# Substitutions in an antibody Fv against precorrin-8X methylmutase

The target was precorrin-8X methylmutase CbiC/CobH from Synergistales.

Target sequence: MSLSYDRDPISIERQSLSLIRQVLQSYSISPDLMPVAERVVHAGADFSLANLVCATPGWLSAARERLTRQRILCDVDMVRSGLSRNLLRQLGLEPVCLIHQECTADASRRMGITRAMASVDAALEMGIRLFAFGNAPTGLFRLMERGDPGGVDLIFAFPVGFVGAAESKELALGWGAPCVALRGPRGGSNLCAAAVNAVMRLCGGTKG

Starting Fv, with the heavy and light chains each numbered sequentially: VH: QVQLKQSDAELVKPGASVKISCKASGYDLTEHVLHWVKQKPEQGLDWIGYIFAKIDYIKYNEKFKDKVTLTADKSSSTASMHLNSLTSEDSAVYFCKRRDNYTEYWGQGTTLTVSS VL: DILMTQSHKFMSTSVGDRVSITCKASQDISDYLAWYQQKPGRSPKVLIYSASTRQTGVPDRFTGSGSGTDFTLTISNVQSEDLTDYFCQQSLLMPLTFGVGTKLELK

Predicted complex (target, then binder):
């Protein structure tokens, strides 16, 4: 009884993506969004996620123009930590997470808002135009309450939960800024990071 | 092609109420946020608020919260702004607008005149 | 609320000249600023967004500059159709706020 398994992480990823591509060929997913759906399915190990991935018209063109040479807000550290260091360097992107900063904690207490909401306020004041949300919907709602869609280059909308997450993503898809989202109550930092990495690969990485 | 067509100019008396409508064509009204803006001569523009009908999400400028009610009706593809307790300060041109990325779509404007 | 100030309500110029319209924000708004043109009886038209990026179809004689609190719309080689109203809008924080406008007139 000897166990044989593939020890090469690049080979394992290639096998997984090949299997996913074969299965997803039977799904009705737009060609532009397919690479994102594949990576989200891979990260969640769940084919049903594929049909939940959606985006605003023109999202890929917006990403190719704007997902470069600027900061991207990650609502929690798990999103930031999940982003590929190589792809970030290729695109000149600086991931930032503000939720643990003392100024964020102070603003949260002073204004009676969540730390996620306060981190968005701080990001807007810093001139940040790229947003990745992989946790609570309150930060995503705050962006759309406080900001103007004309000041936002791209949103990755992956909040998770039964209360507010689905609604925040529906609003984000209709708000007027470019957006890639996972519909429904599902989301999370791993799916958010997978989506950001997939779009970064499309914008500056290897041909997909 | 996205188009926003607003209702005709209104002449009304102080104390009355009025409804200004904005009919959307070329898209599903409920899938996109619609903004309302007030323009008084010599005073510039004021943002009133927006409505996202799909989830009944409405955001008002606090300045207009007690003056304005925003609604939308999918079956007629029409958004409406109801103004109550009209005074001469409500005399203005009112616009609806939608933004999609960097493209803006504006209604033609509705002139409201409040006169005794 | 963020106050947007345009110091000149009227400016006189001649066709072919270069003119600069200024806008000042009451606090740092980074580059969250748009410039609009509005002809009489018409709805506003966006010229510049993100302080310096021209909207599709806007002639290159229109340029936007600035960041922080001080912003400028410059029109080079002024044309007769440019003699109309211009105003700025900050897009950092709700409520969105606008300058009162600058009317560009023939000298």
């Amino acid at each position: 009884m000897s166990l044989s398994y593939d020890r090469d992480p690049i080979s394992i990823e290639r096998q997984s993506l090949s299997l996913i591509r074969q299965v997803l060929q039977s799904y009705s997913i737009s060609p532009d969004l397919m690479p994102v759906a594949e990576r989200v399915v891979h990260a969640g190990a769940d084919f049903s996620l594929a049909n939940l991935v959606c985006a605003t018209p023109g999202w890929l063109s917006a990403a190719r123009e704007r997902l470069t040479r600027q900061r991207i807000l990650c609502d929690v550290d798990m999103v930031r930590s999940g982003l590929s260091r190589n792809l970030l360097r290729q695109l000149g992107l600086e991931p930032v997470c503000l939720i643990h900063q003392e100024c964020t904690a102070d603003a949260s207490r002073r204004m009676g808002i969540t730390r996620a909401m306060a981190s968005v306020d701080a990001a807007l004041e810093m001139g940040i135009r790229l947003f990745a949300f992989g946790n609570a919907p309150t930060g995503l709602f705050r962006l759309m309450e406080r900001g103007d869609p004309g000041g936002v280059d791209l949103i990755f909308a992956f909040p998770v939960g039964f209360v507010g997450a689905a609604e925040s993503k529906e609003l984000a898809l209709g708000w007027g800024a470019p957006c890639v989202a996972l519909r429904g109550p599902r989301g999370g930092s791993n799916l958010c990071a997978a989506a950001v990495n997939a779009v970064m690969r499309l914008c500056g990485g290897t041909k997909g | 092609q996205v188009q926003l067509k607003q209702s005709d100019a209104e002449l009304v008396k102080p104390g009355a109420s009025v409804k200004i409508s904005c009919k959307a064509s070329g898209y599903d009204l409920t899938e996109h946020v619609l903004h309302w803006v007030k323009q008084k001569p010599e005073q510039g523009l004021d943002w009133i608020g927006y409505i996202f009908a799909k989830i009944d999400y409405i955001k008002y400028n606090e300045k207009f919260k007690d003056k304005v009610t925003l609604t939308a009706d999918k079956s007629s593809s029409t958004a409406s702004m109801h103004l109550n307790s009209l005074t001469s300060e409500d005399s203005a041109v009112y616009f609806c607008k939608r933004r999609d990325n960097y493209t803006e779509y504006w209604g033609q404007g509705t002139t409201l005149t409040v006169s005794s | 609320d963020i106050l947007m100030t345009q110091s000149h309500k009227f400016m006189s110029t001649s066709v072919g000249d270069r003119v600069s319209i200024t806008c000042k924000a009451s606090q740092d708004i980074s580059d969250y600023l748009a410039w609009y043109q509005q002809k009489p009886g018409r709805s506003p038209k966006v010229l510049i967004y993100s302080a310096s990026t021209r909207q599709t179809g806007v002639p290159d004689r229109f340029t936007g500059s600035g960041s922080g609190t001080d912003f400028t719309l410059t029109i080079s080689n002024v044309q007769s159709e440019d003699l109309t109203d211009y105003f700025c809008q900050q897009s950092l924080l709700m409520p969105l706020t606008f300058g009162v406008g600058t009317k560009l007139e023939l000298k």

All structures here were computed, and the changes in binding are estimates drawn from them that no experiment has tested.

Mutant 1. Light L92K decreased predicted affinity sharply relative to the starting design, which served as the first baseline. Light L92, in CDR-L3, had only grazed target G147, and with lysine there the complex could not be modeled with confidence. So faint a contact did not explain so large a loss. The leucine may have helped shape the loop, whose next residues, light L93 and M94, lay against target L124 and R146. The substitution was dropped.

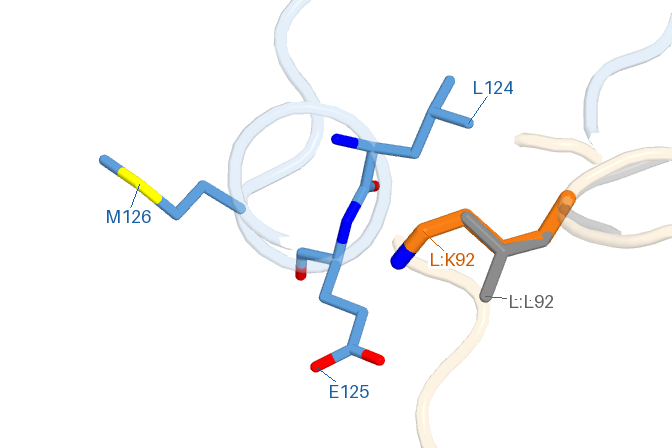
Light L92K overlaid on the baseline pose near target L124, E125 and M126, with the old side chain in gray, the new one in orange and target residues in blue. Only one of the repeated predictions is pictured each time, with dashes for its possible hydrogen bonds; the text follows the consensus of the predictions, so the two can differ.

Mutant 2. Heavy F52Y together with light Y32F gave a large decrease in predicted affinity. In the baseline, heavy F52 of CDR-H2 rested on a helical surface formed by target E170, L171 and G174, while light Y32 of CDR-L1 lay against target G151. The pair added a hydroxyl to one ring and removed it from the other, and no reliable pose resulted. A polar group may have been hard to fit against the helix, but this mutant could not separate the two effects. Neither substitution was kept.

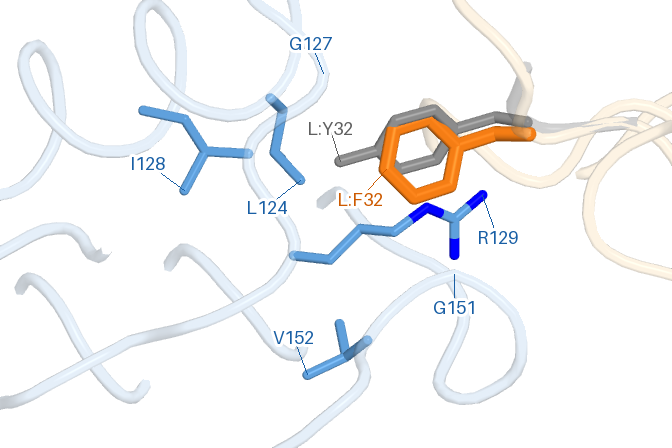
Light Y32F superimposed on the baseline pose, with target L124, R129, G151 and V152 among the residues drawn.

Mutant 3. Light S50G left predicted affinity essentially unchanged. This CDR-L2 position had no consistent contact with the target as either serine or glycine. Elsewhere, target E145 exchanged its hydrogen bond with heavy Y57 for a salt bridge with heavy K59, with no evident net benefit. The baseline kept its serine.

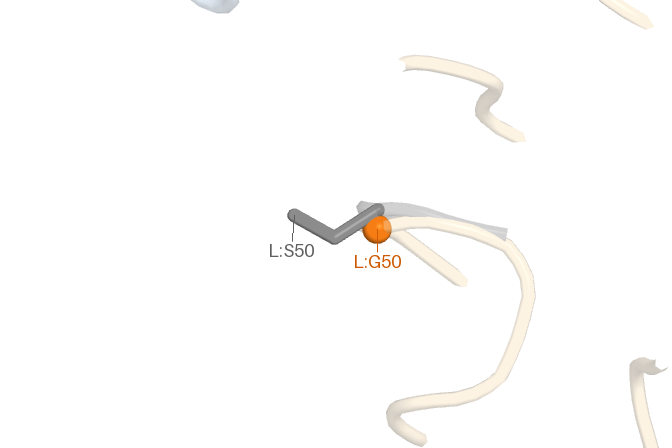
Light S50G, with the earlier binder overlaid on the mutant's pose and no target residue near enough to be drawn.

Mutant 4. With light L92S, predicted affinity fell steeply, and the model gave no dependable binding pose. A small polar residue had now fared as badly as a long charged one, so lysine's charge or length was unlikely to be the whole explanation for mutant 1. The leucine's marginal contact with target G147 again offered little insight, and an indirect role in supporting CDR-L3 remained plausible. Leucine stayed.

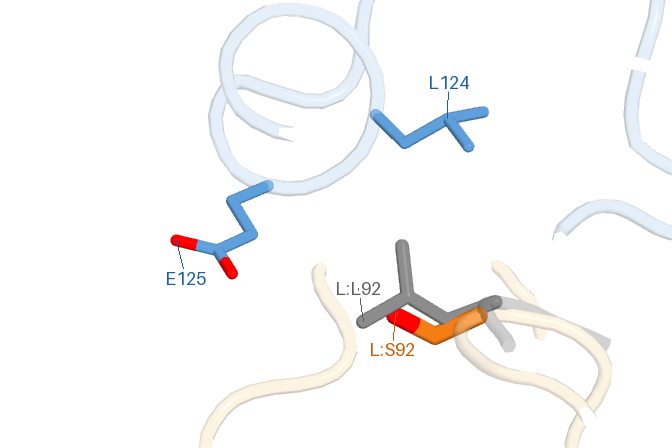
Light L92S placed on the baseline pose beside target L124 and E125.

Mutant 5. Light Y32D increased predicted affinity. The tyrosine had lain against target G151, whereas the aspartate formed a salt bridge with R129 in a target loop. Heavy Y102 in CDR-H3 also gained a hydrogen bond to that arginine and settled against target G150. Glycine offers an aromatic ring little to pack on, so trading that contact for a charge pair probably suited this part of the surface. The result also showed that a ring was not required at light 32. This mutant became the baseline.

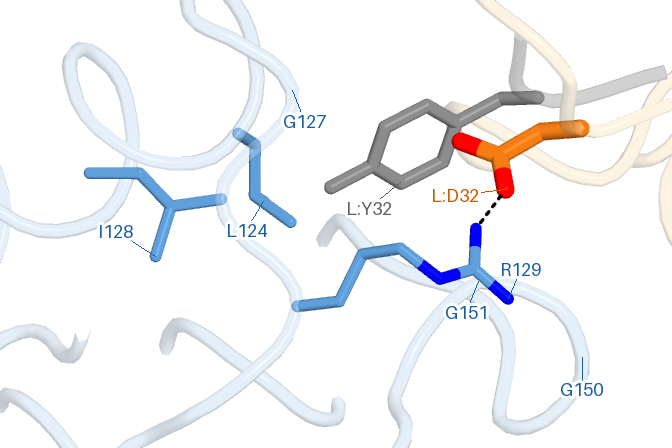
Light Y32D and the surrounding target residues, including R129, G150 and G151.

Mutant 6. Predicted affinity decreased greatly with heavy Y57N. The CDR-H2 tyrosine had covered target F141 and L171, hydrophobic side chains presented by helical segments. Asparagine is much shorter and more polar, and the mutant could not be placed on the target with confidence. The likely cause was the loss of a broad surface able to cover that greasy patch. The tyrosine was retained.

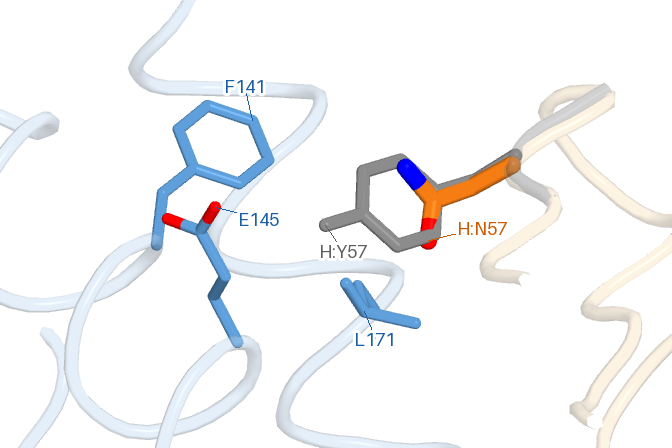
Heavy Y57N alongside target F141, E145 and L171.

Mutant 7. Combining light S91T and light L92P decreased predicted affinity. In CDR-L3, the threonine kept the serine's contact with target D148 and also reached target G150. The proline, like the leucine before it, only skimmed target L124, R146, G147 and D148. The losses appeared on the other chain: heavy F52 no longer touched target G174, and heavy N101 lost its hydrogen bond to target R66 and its packing against target P178. A change in CDR-L3 shape may have shifted how the whole Fv sat, although neither substitution could be singled out. The pair was discarded.

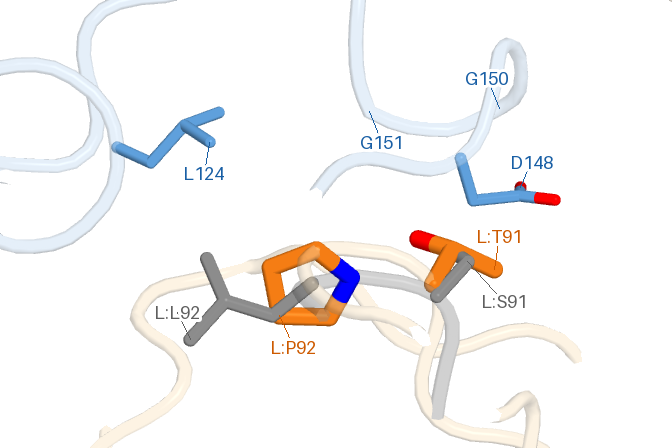
Light S91T and L92P with target L124, D148, G150 and G151.

Mutant 8. Heavy F52W produced a large drop in predicted affinity, and no trustworthy pose was found. The phenylalanine had fitted against target E170, L171 and G174, where the glycine's lack of a side chain lets a ring approach the helix closely. Tryptophan's larger ring system may have been too bulky for such a close fit. That reading was consistent with mutant 2, where tyrosine also enlarged this side chain, though alongside another substitution. The baseline was unchanged.

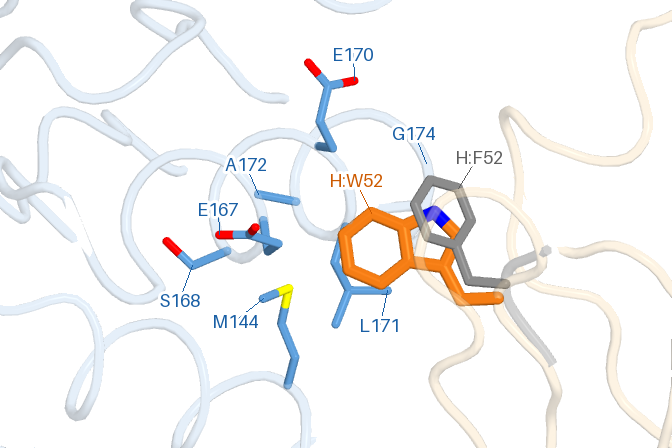
Heavy F52W overlaid on the baseline pose among target residues including M144, E170, L171 and G174.

Mutant 9. Heavy V33I with heavy I55V decreased predicted affinity severely. Heavy V33 in CDR-H1 had made a backbone-to-backbone hydrogen bond with target G174 and nestled against target G174 and W175, while heavy I55 in CDR-H2 leaned on target E167. Both changes were conservative, lengthening one side chain by a carbon and shortening the other, yet the pose became uncertain. Extra bulk at heavy 33 could have pushed the paired backbones apart, or the valine at heavy 55 could have lost useful packing. Neither was carried forward.

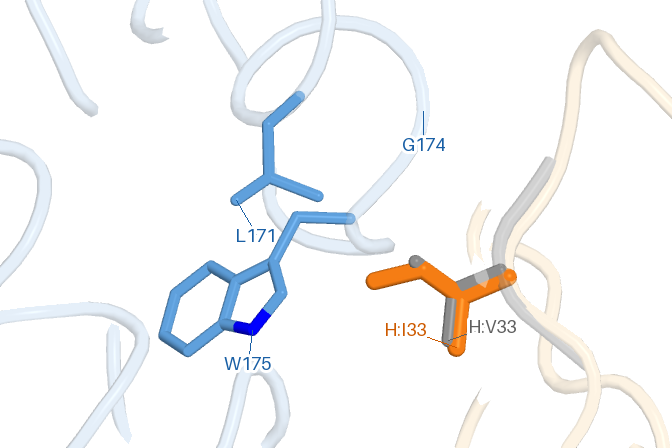
Heavy V33I next to target L171, G174 and W175.

Mutant 10. An increase in predicted affinity followed heavy N101H and light S91H. At heavy 101 in CDR-H3, histidine preserved the backbone hydrogen bond with target G176 and the contact with target P178, but gave up the asparagine's hydrogen bond to target R66. At light 91, the serine had touched target D148. The histidine instead lay on target G150, hydrogen-bonded to its backbone and paired its own backbone with that of target G151. Neighboring light L92 gained a backbone hydrogen bond with target D148. In exchange, heavy Y102 lost its contacts with target R66 and R129, and light L93 moved off target R146. Glycines leave the main chain accessible, which plausibly suited a ring that can both pack and hydrogen-bond. The gain could not be assigned to either histidine alone, and both entered the baseline.

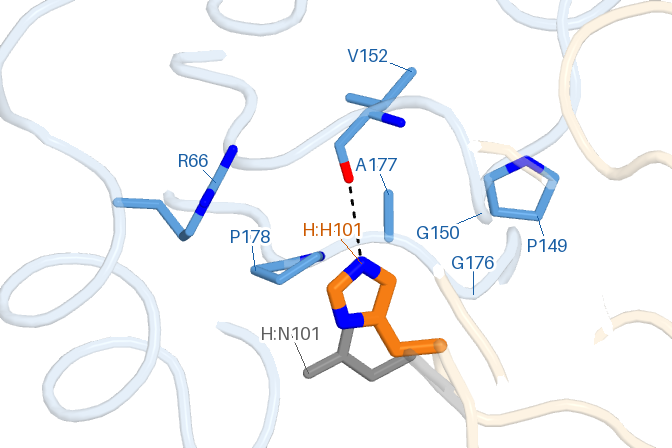
Heavy N101H with nearby target residues, including R66, V152, G176 and P178.

Mutant 11. Heavy I55V plus heavy Y57N lowered predicted affinity by a wide margin and left no convincing pose. The substitutions shortened the CDR-H2 side chains that had met target E167 and the target F141/L171 patch, respectively. Y57N had already caused a large decrease by itself, so the result revealed little about valine at heavy 55, except that it did not compensate. Both were dropped.

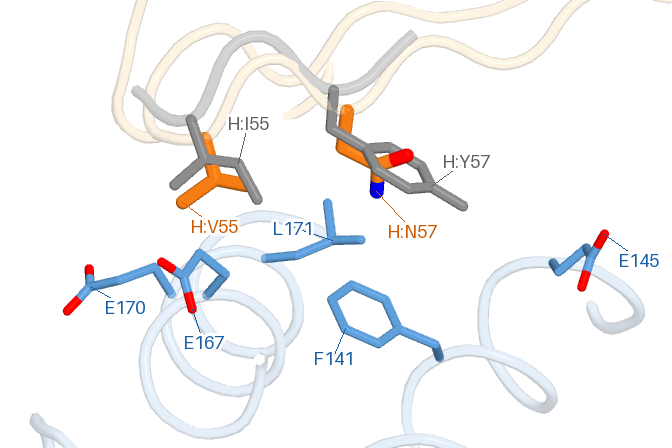
Heavy I55V and Y57N superimposed on the baseline pose with target F141, E145, E167, E170 and L171.

Mutant 12. For heavy Y57L with light L92A, predicted affinity was far below the baseline, and the binding mode was unresolved. Leucine kept heavy 57 hydrophobic but removed the flat ring that had spanned target F141 and L171. Alanine could in principle still make the backbone hydrogen bond from light 92 to target D148, provided the loop held its shape. Because both positions had already proved sensitive, either substitution could have been responsible, and leucine's own suitability at heavy 57 remained open. The baseline stood.

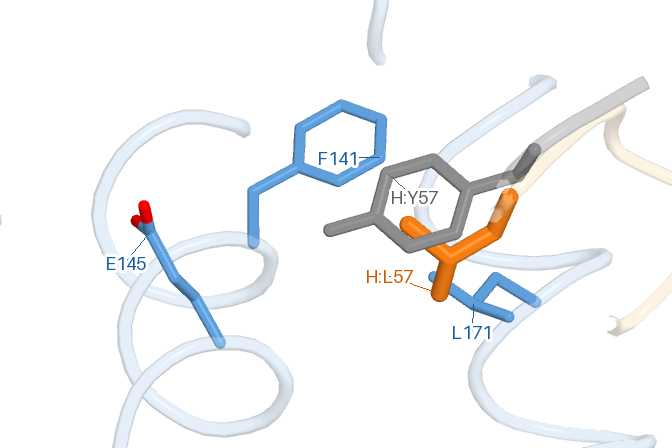
Heavy Y57L set on the baseline pose near target F141, E145 and L171.

Mutant 13. Heavy Y50F and heavy I55R together brought a large decrease in predicted affinity. Heavy Y50 in CDR-H2 had hydrogen-bonded to the backbone of target M144, and phenylalanine lacks the hydroxyl needed for that bond. Arginine at heavy 55 replaced a compact side chain resting on target E167 with a long, flexible cation. Although it might have paired with that glutamate, no confident pose emerged to show such a bridge. The missing hydroxyl, the altered packing or both could have caused the loss, and neither substitution was adopted.

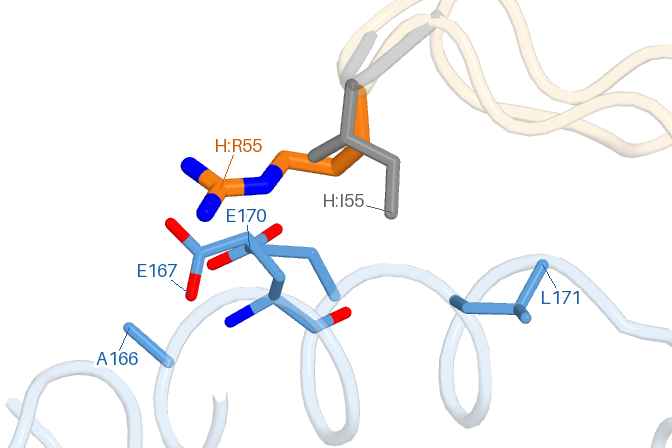
Heavy I55R overlaid on the baseline pose beside target A166, E167, E170 and L171.

Mutant 14. Heavy H101F decreased predicted affinity. The phenylalanine retained the backbone hydrogen bond with target G176 and the packing on target P178, and it also touched target R66. Light H91 gained contact with target D148, and light M94 with target E145. These added contacts did not account for a decrease. One possibility was that the site preferred a side chain capable of hydrogen bonding, as both asparagine and histidine are. Histidine was kept.

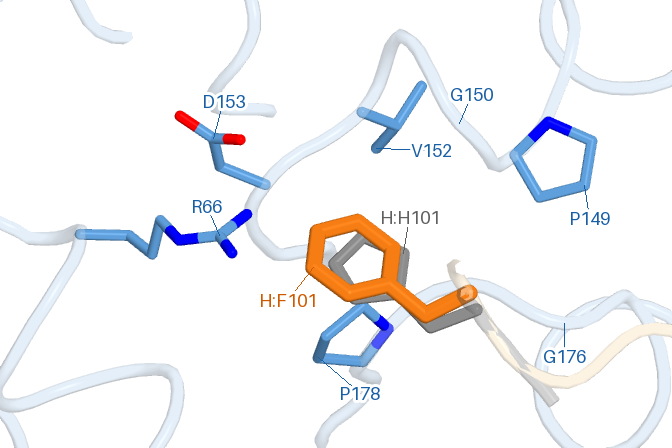
Heavy H101F amid target residues including R66, V152, G176 and P178.

Mutant 15. Predicted affinity went down with heavy D100K. The CDR-H3 aspartate had only brushed target G176, and the lysine found no stable partner on the target. Nearby, heavy Y102 lost its hydrogen bond to the backbone of target G150, while heavy H101 gained one to the backbone of target P57. Light H91 picked up contact with target D148 and bonded to target G151 through its side chain instead of its backbone. Heavy K54 also stopped packing against target E170. Reversing the charge next to heavy R99 may have disturbed CDR-H3, with effects that spread across the interface. The aspartate remained.

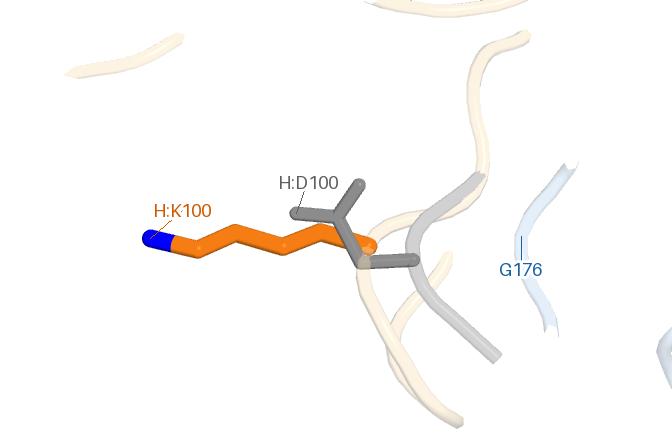
Heavy D100K shown with target G176.

Mutant 16. Light L96Q raised predicted affinity. The CDR-L3 leucine had pressed against target D148, placing a nonpolar side chain beside a carboxylate. Glutamine formed a hydrogen bond with it instead, adding to the salt bridge that target D148 received from heavy R99. Burying a charged group is costly unless polar partners replace the surrounding water, so the amide was probably the better match. The substitution was carried forward.

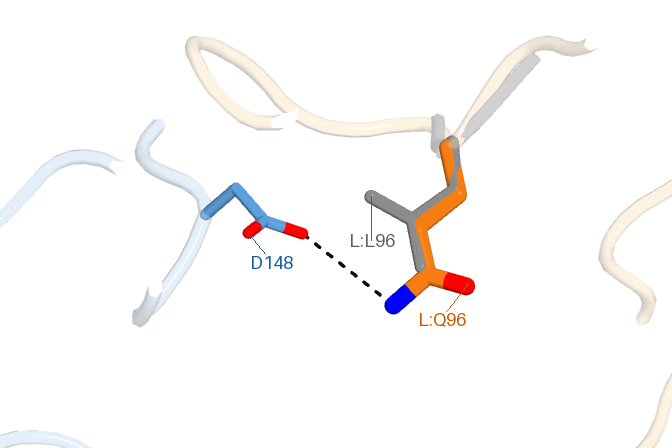
Light L96Q beside target D148.

Mutant 16 was the best design overall, combining heavy N101H with light Y32D, S91H and L96Q. Its predicted affinity was far higher than that of the starting Fv, and its interface was modeled with confidence.

Final sequences: VH: QVQLKQSDAELVKPGASVKISCKASGYDLTEHVLHWVKQKPEQGLDWIGYIFAKIDYIKYNEKFKDKVTLTADKSSSTASMHLNSLTSEDSAVYFCKRRDHYTEYWGQGTTLTVSS VL: DILMTQSHKFMSTSVGDRVSITCKASQDISDDLAWYQQKPGRSPKVLIYSASTRQTGVPDRFTGSGSGTDFTLTISNVQSEDLTDYFCQQHLLMPQTFGVGTKLELK

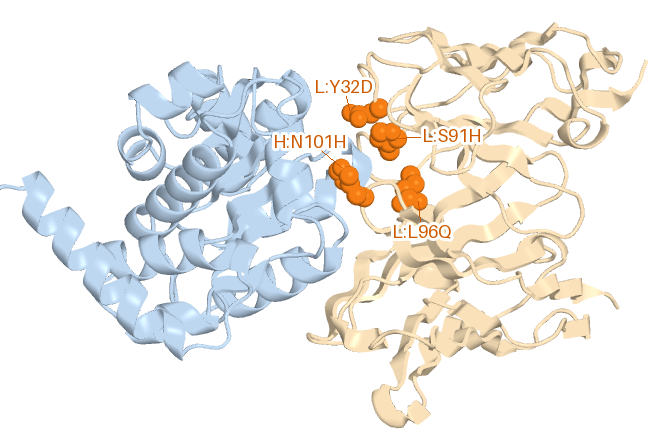
The final complex, with the target in pale blue, the binder in pale orange and the side chains that differ from the start as orange spheres.

On the target's helical face, the predictions favored keeping the original residues. Heavy F52 supplied a ring of suitable size for target E170, L171 and G174, and heavy Y57 a broad aromatic cover for target F141 and L171. Heavy K54 formed a salt bridge with target E170. Heavy Y50 and V33 hydrogen-bonded to the backbones of target M144 and G174, and heavy I55 packed on target E167, although these three were never changed individually.

Around target R129 and the stretch from D148 to V152, the predictions favored polar partners: an acid at light 32 for target R129, and a neutral hydrogen-bonding side chain at light 96 alongside heavy R99 for target D148. Histidines at light 91 and heavy 101 were favored as a pair, and in the final model they hydrogen-bonded to the backbones of target G150 and V152, respectively. Heavy Y102 also engaged target G150, while light L93 and M94 lay against target L124 and R146.

The predictions argued against a larger ring at heavy 52, a short polar residue at heavy 57, phenylalanine at heavy 101 and a charge reversal at heavy 100. They also favored leaving light L92 alone, since every mutant that replaced it lost predicted affinity even though its side chain made little direct contact with the target.